Mutating a nanobody against an alpha/beta hydrolase

The surface covered by this nanobody was a patchwork of loops and short helices on an alpha/beta hydrolase, with a serine-bearing loop, an acidic stretch and a largely hydrophobic patch. Structures and binding outcomes alike were computed, and none was measured.

Target sequence: MDVILVPGFWLDGSSWSDVTPPLVDAGHTVHTPTLRGLESTDADRRQIGLADHVQQIIELVDALDGPIVLVGHSGGGAVVHSVADRRPTRIRRVVYVDSGPQPDGVPVNSSLAGDETGVPLPPWSEFDETDLRDLTDDQLQRFREHAVPTPWGAANDGPRLVDDRRFDVPITIVGTTFTRAEMEQAIAAGVPYFAEVPRIRDVTVVELPTGHWPQFTRPVELGRILVDELAR

Starting binder: EVQLVESGGGLVQAGGSLRLFCAASGFTIRNRDFAWLRQAPGKRREWVALIDSNGNALYADSVKDRFTISRDNAKNTVSLQMNSLKPEDTAIYFCARLNRFVLSLWGQGTQVTVSS

Backbone model:
Amino acid sequence: MDVILVPGFWLDGSSWSDVTPPLVDAGHTVHTPTLRGLESTDADRRQIGLADHVQQIIELVDALDGPIVLVGHSGGGAVVHSVADRRPTRIRRVVYVDSGPQPDGVPVNSSLAGDETGVPLPPWSEFDETDLRDLTDDQLQRFREHAVPTPWGAANDGPRLVDDRRFDVPITIVGTTFTRAEMEQAIAAGVPYFAEVPRIRDVTVVELPTGHWPQFTRPVELGRILVDELAR
Amino acid sequence: EVQLVESGGGLVQAGGSLRLFCAASGFTIRNRDFAWLRQAPGKRREWVALIDSNGNALYADSVKDRFTISRDNAKNTVSLQMNSLKPEDTAIYFCARLNRFVLSLWGQGTQVTVSS
């Protein structure tokens, strides 16, 4: 089966490299695209928005023949949710890795400092301790050395969702910084960041307790979870 | 210690106004999103308003046009102006910090009682 792994902010497709071996071993064709503007620190990212990232993944989906599984980490969740909105009959399942289906018109993350030249990786002191759980000092340093600023529009745009058939696409949410109970409490309270989830017919929640980047802190376990969710 | 403390609750007659405050200590609010939630007797806690780090606000339909959430980064506070109060607004009001998909830090709450 074709599976597309979409990275979150500051990361390119290589961020999945320790996660992909179990998927390849299970016989899947694994795609790890680098989103436009995240190719290098020198890339021009001034005019790139969320819609451009969504279109990039749509073009990859359209080039493939069979059903597709989308996986989105963090900010990549908004991208893959929007692709499922545009190609609902092509997508077998969406897996959100410490992420969720971004609601229509709600900015992906407007709290990050930056400008039209990009949203750089913040100092580690600006992240919650729960985000940084299980990252070693060497991993933090290596992350910062390879991080690329995210396009401003990738963080500050909200998705444009138009096809209610997106709610028929089964989803899996892999919670690393949050539990099922915490997510269910936020949904029950009506917090708008989770507003899409109650409308989705088939929702699976898998807990993998660690920090915000399980591709670095728990790559083998994450890969095995993905194999299991692809087999559903 | 990292904490949020709510104040400004009380008893008010229907049609009146109150302003709630949420003071943060142990961290700066500058790059964080915040929400007000409320819990009426016998009901689940429900979201009321949200403000992002840039000052953009979202409101529950039940309070839209009556409540205004704001932030003061210099004073390290978030506030909720509540106008045209109704008896159904009676609840304990909580301030909470958002971390993407969960409410990561809670205040103790402040009681608002609206009499007819």
């Amino acid at each position: 089966m074709d599976v597309i792994l979409v990275p979150g902010f500051w990361l390119d497709g290589s961020s999945w490299s320790d996660v992909t071996p179990p998927l390849v071993d299970a016989g899947h064709t694994v795609h790890t695209p680098t989103l436009r503007g995240l190719e290098s620190t020198d890339a021009d990212r001034r005019q790139i928005g969320l819609a451009d990232h969504v279109q990039q993944i749509i073009e990859l989906v359209d080039a493939l023949d069979g059903p597709i599984v989308l996986v989105g980490h963090s900010g990549g969740g908004a991208v893959v949710h929007s692709v499922a909105d545009r190609r609902p009959t092509r997508i077998r399942r969406v897996v959100y890795v410490d992420s969720g289906p971004q609601p229509d018109g709600v900015p992906v993350n407007s709290s990050l400092a930056g400008d039209e030249t990009g949203v750089p990786l913040p100092p580690w002191s600006e992240f919650d301790e729960t985000d940084l759980r299980d990252l070693t000092d060497d991993q933090l340093q290596r992350f910062r050395e390879h991080a690329v600023p995210t396009p401003w529009g990738a963080a500050n745009d909200g998705p444009r969702l138009v096809d209610d058939r997106r709610f028929d696409v089964p989803i899996t949410i892999v919670g690393t910084t949050f539990t099922r109970a915490e997510m269910e409490q936020a949904i029950a309270a009506g917090v708008p960041y989770f507003a899409e989830v109650p409308r989705i017919r088939d929702v699976t929640v898998v807990e993998l307790p660690t920090g915000h980047w399980p591709q670095f802190t728990r790559p083998v376990e994450l890969g095995r979870i993905l194999v299991d969710e692809l087999a559903r | 210690e990292v904490q949020l403390v709510e104040s400004g609750g009380g008893l008010v007659q229907a049609g009146g106004s109150l302003r709630l405050f949420c003071a943060a200590s142990g961290f700066t609010i500058r790059n964080r999103d915040f929400a007000w939630l409320r819990q009426a007797p016998g009901k689940r806690r429900e979201w009321v308003a949200l403000i992002d780090s840039n000052g953009n606000a979202l409101y529950a339909d039940s309070v839209k046009d009556r409540f205004t959430i704001s932030r003061d980064n210099a004073k390290n506070t978030v506030s909720l102006q509540m106008n045209s109060l109704k008896p159904e607004d009676t609840a304990i009001y909580f301030c909470a910090r958002l971390n993407r998909f969960v409410l990561s830090l809670w205040g103790q709450g402040t009681q608002v009682t609206v009499s007819s």

Numbering runs sequentially along each chain, without an antibody scheme. Every mutation was made in the binder, on the best design so far, called the reference. At the start, the binder's CDR1 reached the target's Glu126, Asp128, Ser111 and Tyr193, and CDR2 met Ser110, Ser111, Pro192 and Tyr193. CDR3 spanned Asp131, His212 and Phe194, while framework Trp47 lay along target residues Ala189 to Pro192.

Design 1. On a quick pass, N54Q seemed neutral for predicted binding. In CDR2, Gln54 hydrogen-bonded to the backbone of the target's Ser110, just as Asn54 had. The amide apparently served equally well on a longer side chain. The reference was unchanged.

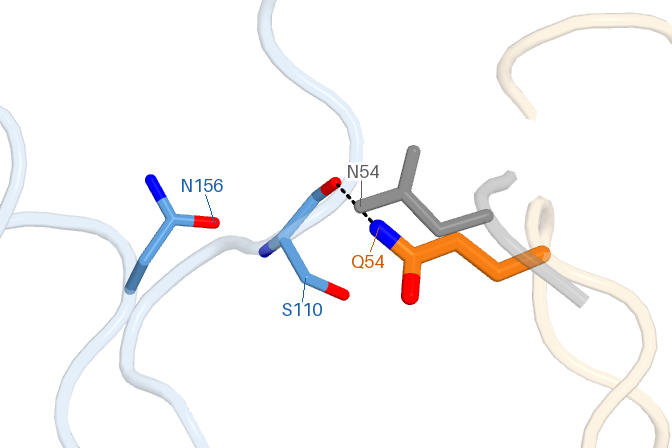
N54Q beside the target's Ser110 and Asn156, with the old side chain gray, the new one orange and target residues blue. Throughout, dashed lines are the polar contacts of just the one model drawn; the text goes by what most predictions agree on, which may be fewer bonds.

Design 2. For R100H, the computed verdict was neutral. Arg100 in CDR3 had formed a salt bridge with the target's Asp131 and hydrogen-bonded to His212. Histidine instead hydrogen-bonded to Asp131 and packed against it, Thr177 and His212, suggesting that another polar donor could fill this pocket. The reference kept arginine.

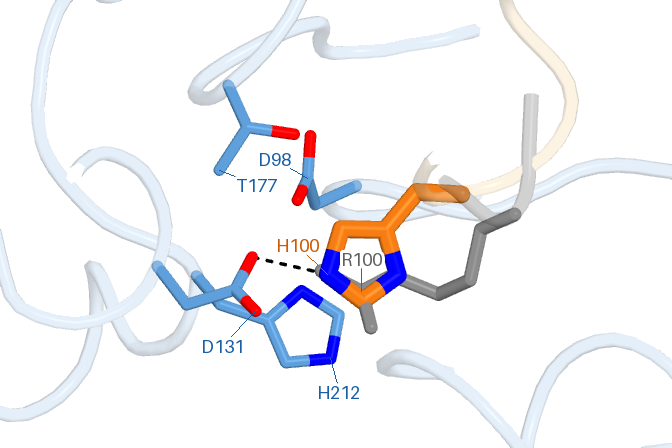
R100H among the target's Asp98, Asp131, Thr177 and His212.

Design 3. After R32K and S104N, the modelled interface was plausibly as stable as before. Lys32 in CDR1 preserved arginine's salt bridge with the target's Asp128 and its hydrogen bond to the Glu126 backbone. In CDR3, Asn104 hydrogen-bonded to Asp128, which serine had only grazed. Neither mutation was retained.

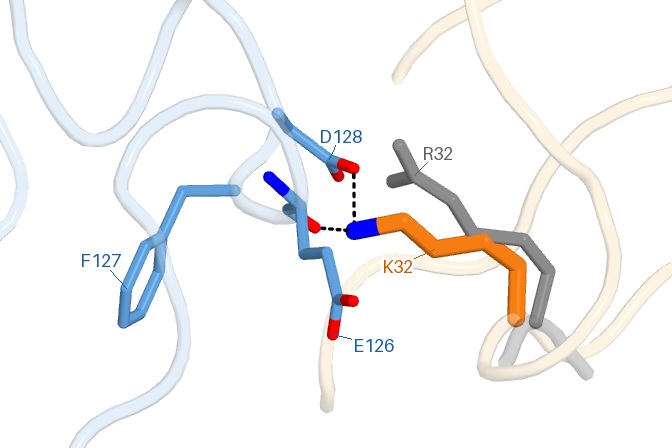
R32K beside the target's Glu126, Phe127 and Asp128.

Design 4. With N31R and S104E introduced, predicted affinity held steady. Arg31 in CDR1 replaced a hydrogen bond to the target's Glu126 with a salt bridge, while Glu104 put a negative charge near Asp128. Attraction and repulsion may have cancelled, or both may have mattered little. The reference stood.

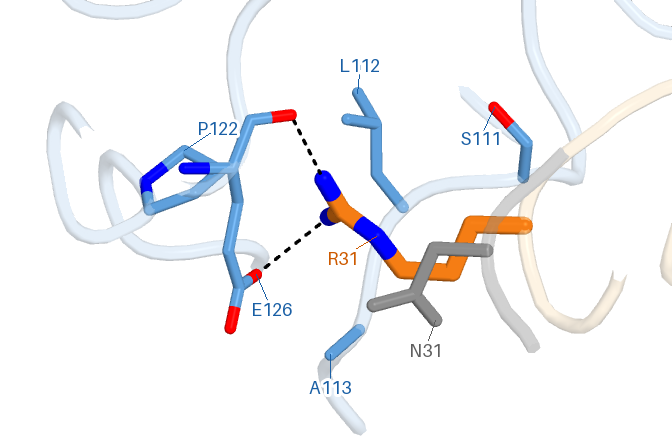
N31R near the target's Ser111, Ala113 and Glu126.

Design 5. The predicted verdict on S53A and N54R was improved binding. Ala53 gave up serine's hydrogen bond to the target's Ser110 backbone, but still packed against Ser111 and bonded to it through its own backbone. Arg54 kept the bond to the Ser110 backbone, packed against Ser110 and Trp152, and hydrogen-bonded to Asn156. Its reach may have helped, although the pair could not be separated. Both mutations entered the reference.

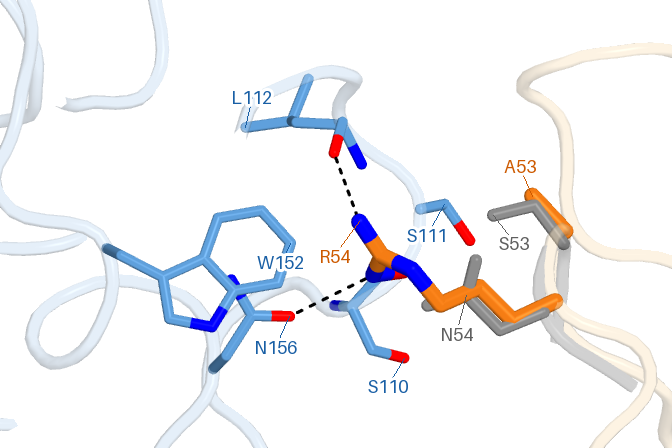
S53A and N54R with the target's Ser110, Ser111, Trp152 and Asn156.

Design 6. At first look, D33L with L50I left predicted binding about level. In CDR1, Asp33 had hydrogen-bonded to the target's Ser111 and Tyr193, whereas leucine simply packed against Tyr193. Ile50 in CDR2 preserved leucine's packing on Pro192 and Tyr193. Aspartate's bonds thus looked replaceable, but the reference stayed.

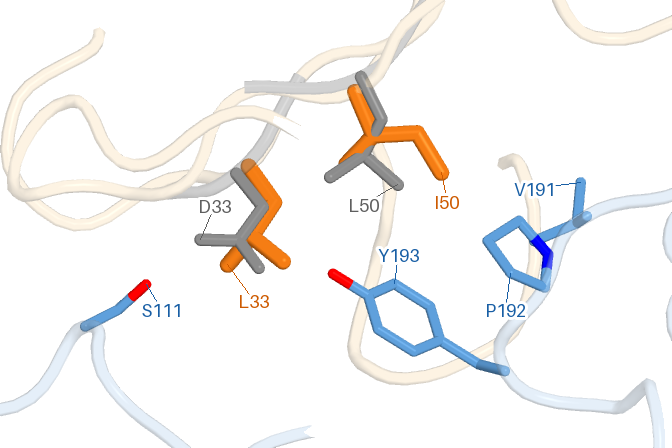
D33L and L50I beside the target's Ser111, Pro192 and Tyr193.

Design 7. For R32L and D33W, the computed verdict was unfavorable. Leu32 rested against the target's Asp128, without arginine's salt bridge or its bond to the Glu126 backbone. Trp33 hydrogen-bonded to Ser111 and packed against Tyr193, while the binder's Asn99 lost its bonds to Asp128 and Asp131. Weaker polar pairing with the acidic stretch was a possible cause. Both mutations were dropped.

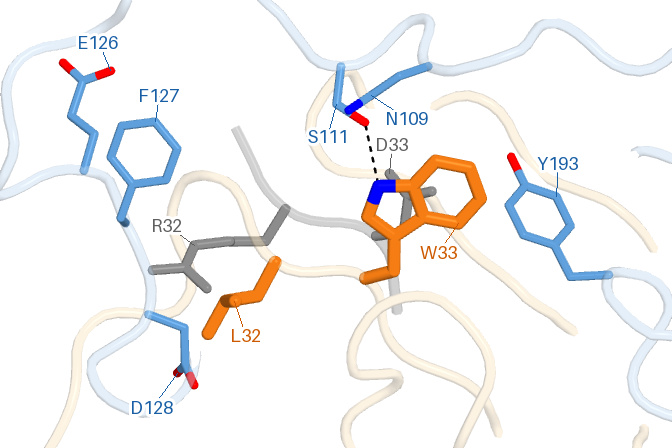
R32L and D33W near the target's Ser111, Glu126, Asp128 and Tyr193.

Design 8. The modelled interface after N31F was plausibly just as stable. Phenylalanine traded asparagine's hydrogen bond to the target's Glu126 for packing against Glu126 and Ala113. Position 31 appeared not to need a polar group. The reference kept asparagine.

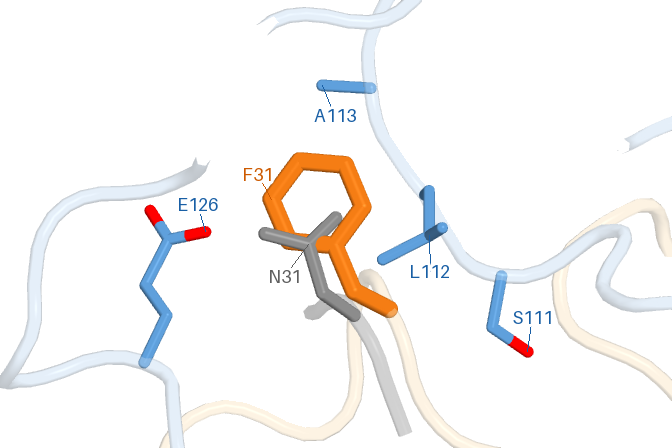
N31F beside the target's Ala113 and Glu126.

Design 9. With D33N introduced, predicted affinity rose. Yet Asn33 only brushed the target's Ser111, giving up aspartate's hydrogen bonds to Ser111 and Tyr193. The binder's Asp52 and Arg54 gained packing on Ser111, while Arg32 lost its salt bridge with Asp128. These contacts did not explain the gain. Shedding a negative charge near an acidic surface might have helped, but leucine had done that too, alongside L50I, without benefit. This design became the reference.

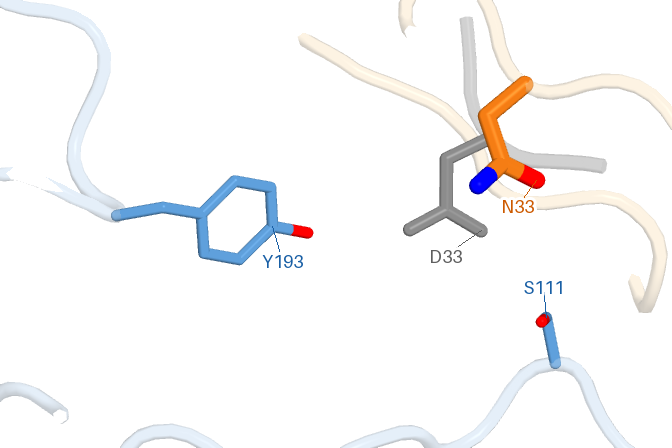
D33N beside the target's Ser111 and Tyr193.

Design 10. The predicted verdict on N56Q was reduced binding. Asn56 in CDR2 had hydrogen-bonded to the target's Ser110, which glutamine scarcely reached. The extra methylene probably misplaced the amide, a penalty not seen with the same swap at position 54. The binder's Arg32 regained its salt bridge with Asp128, but the mutation was discarded.

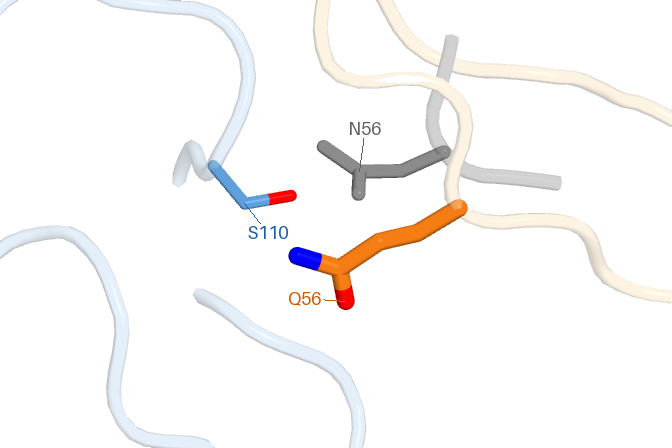
N56Q beside the target's Ser110.

Design 11. Revisited on the newer reference, N31F seemed neutral for predicted binding. Asn31 by now only packed against the target's Glu126, and phenylalanine did the same. The larger ring apparently found nothing more to grip, and the reference was unchanged.

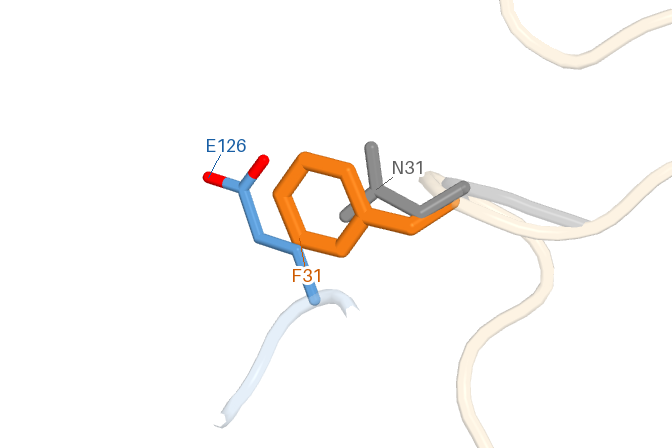
N31F beside the target's Glu126.

Design 12. For F101S, the computed verdict was unfavorable. Phe101 in CDR3 had nestled among the target's Ser99, Phe178, Tyr193 and Phe194. Serine kept contact with Tyr193 and Phe194 alone, and the binder's Asn56 lost its bond to Ser110. A small polar group probably left this aromatic pocket underfilled. Phenylalanine stayed.

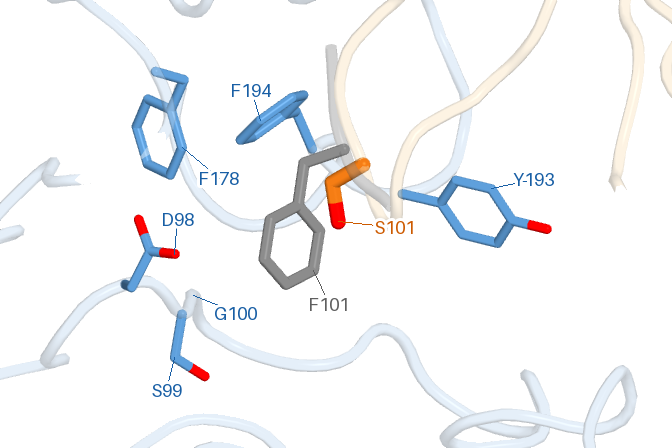
F101S among the target's Ser99, Phe178, Tyr193 and Phe194.

Design 13. After D52H and R100L, the modelled interface was plausibly far less stable. His52 in CDR2 kept aspartate's hydrogen bond to the target's Ser110 and added one to Tyr193, but left Ser111. In the reference, Arg100 formed salt bridges with Asp98 and Asp131 and hydrogen bonds with Thr177 and His212, all of which leucine lost. Since histidine had been tolerated at 100, losing polarity there was a likely cause, though D52H may have contributed. Neither was kept.

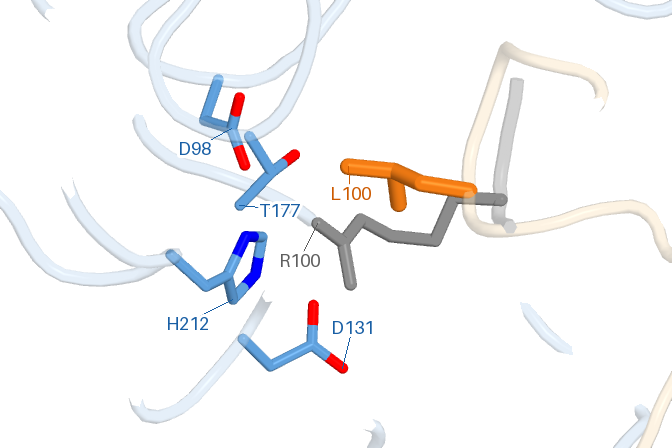
R100L among the target's Asp98, Asp131, Thr177 and His212.

Design 14. With N31R and R32Y introduced, predicted affinity fell. Arg31 took over the hydrogen bond that Arg32 had made to the target's Glu126 backbone, and Tyr32 packed against and hydrogen-bonded to Asp128. The binder's Asn99 lost its packing on Asp128, and Phe101 left Phe178. N31R had been tolerated in an earlier pair, so suspicion fell on the bulky, uncharged tyrosine, without proof. The reference stood.

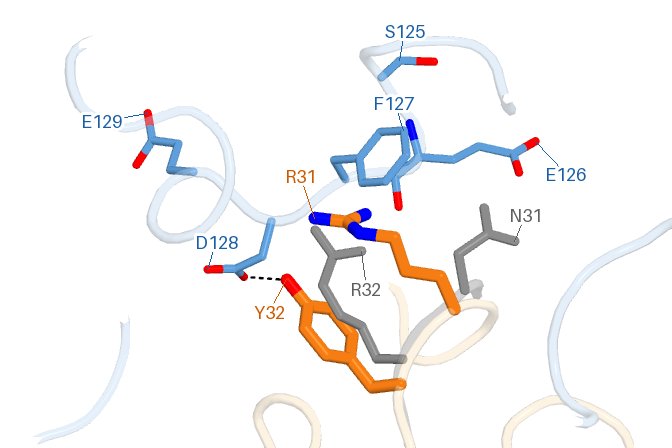
N31R and R32Y beside the target's Glu126, Phe127 and Asp128.

Design 15. The predicted verdict on L103Y was sharply reduced binding. Leu103 in CDR3 had packed against the target's Val191. Tyrosine kept that contact and reached Ala186, but the binder's Trp47 came away from Val191 and Leu50 from Pro192. The larger ring may have wedged this hydrophobic patch apart. Leucine was retained.

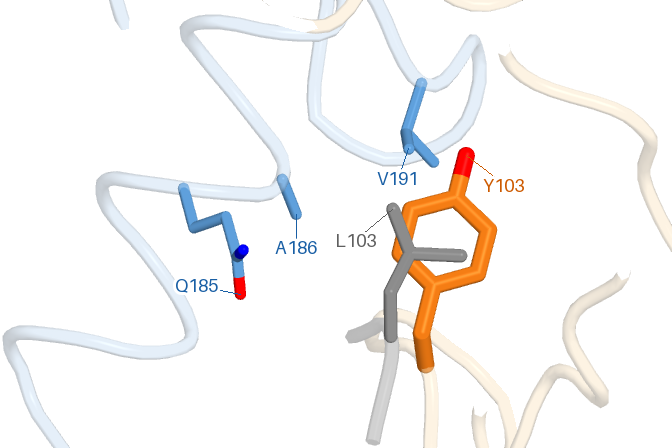
L103Y beside the target's Gln185, Ala186 and Val191.

Design 16. On a quick pass, R54N with L98M seemed neutral for predicted binding. Arg54 had been packing against the target's Ser111 and Leu112, and the restored asparagine hydrogen-bonded to the backbone from Ser110 to Leu112. Met98 in CDR3 packed against Tyr193 as leucine had. Arginine therefore looked dispensable here, a caution against crediting it alone for design 5. The reference was unchanged.

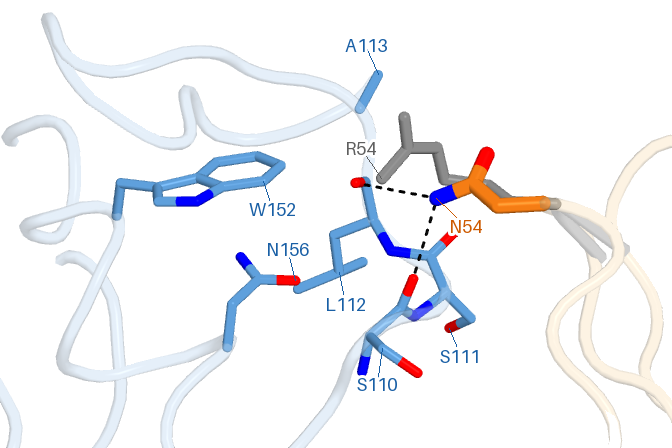
R54N near the target's Ser110, Ser111, Leu112 and Trp152.

Design 17. For N56K and N99Q, the computed verdict was strongly unfavorable. Lys56 lost asparagine's bond to the target's Ser110 and merely skimmed Gly105 and Pro107. Gln99 in CDR3 exchanged a hydrogen bond to Thr130 for bonds to Asp128 and Asp131, while the binder's Arg100 lost its bond to Thr177. The loss at Ser110 echoed design 10, but either mutation could have driven the drop. Both were discarded.

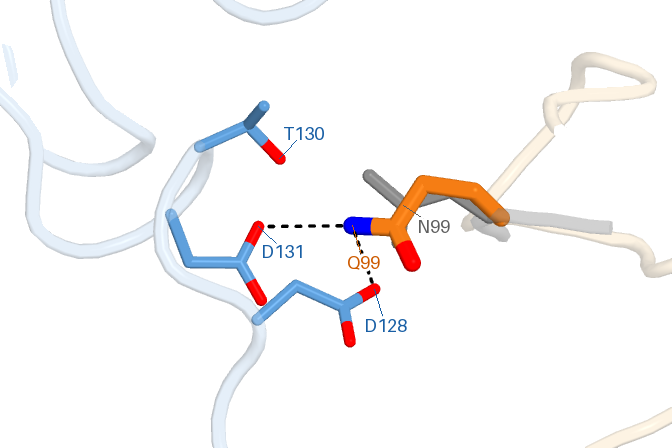
N99Q beside the target's Asp128, Thr130 and Asp131.

The best design overall was design 9, carrying D33N, S53A and N54R. It was predicted to bind far better than the start, with a confidently modelled interface.

Final binder: EVQLVESGGGLVQAGGSLRLFCAASGFTIRNRNFAWLRQAPGKRREWVALIDARGNALYADSVKDRFTISRDNAKNTVSLQMNSLKPEDTAIYFCARLNRFVLSLWGQGTQVTVSS

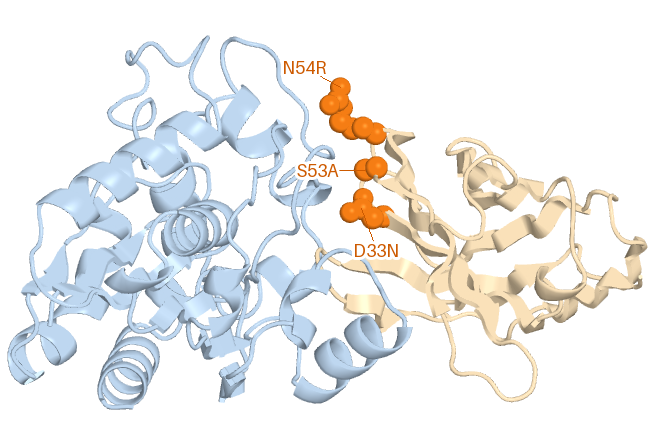
The whole final complex, with the target pale blue, the binder pale orange and side chains that differ from the start as orange spheres.

On the target's hydrophobic patch, the predictions favored a large nonpolar side chain such as Phe101 among Phe178, Tyr193 and Phe194, and a compact Leu103 against Val191. Binder residues Trp47, Leu50 and Leu98 completed that packing. In the pocket formed by the target's Asp98, Asp131 and His212, they favored a polar donor at binder position 100, arginine or histidine. Near Glu126 and Asp128, arginine or lysine suited binder position 32, although its salt bridge was not required.

Along the target's Ser110 loop, the predictions favored the short amide of binder Asn56, asparagine over aspartate at 33, and Ala53 paired with Arg54, while positions 31 and 54 tolerated variety. They argued against serine at 101, tyrosine at 103 and longer side chains at 56. On the weaker evidence of paired mutations, they also discouraged leucine at 100, leucine or tyrosine at 32, tryptophan at 33, histidine at 52 and glutamine at 99.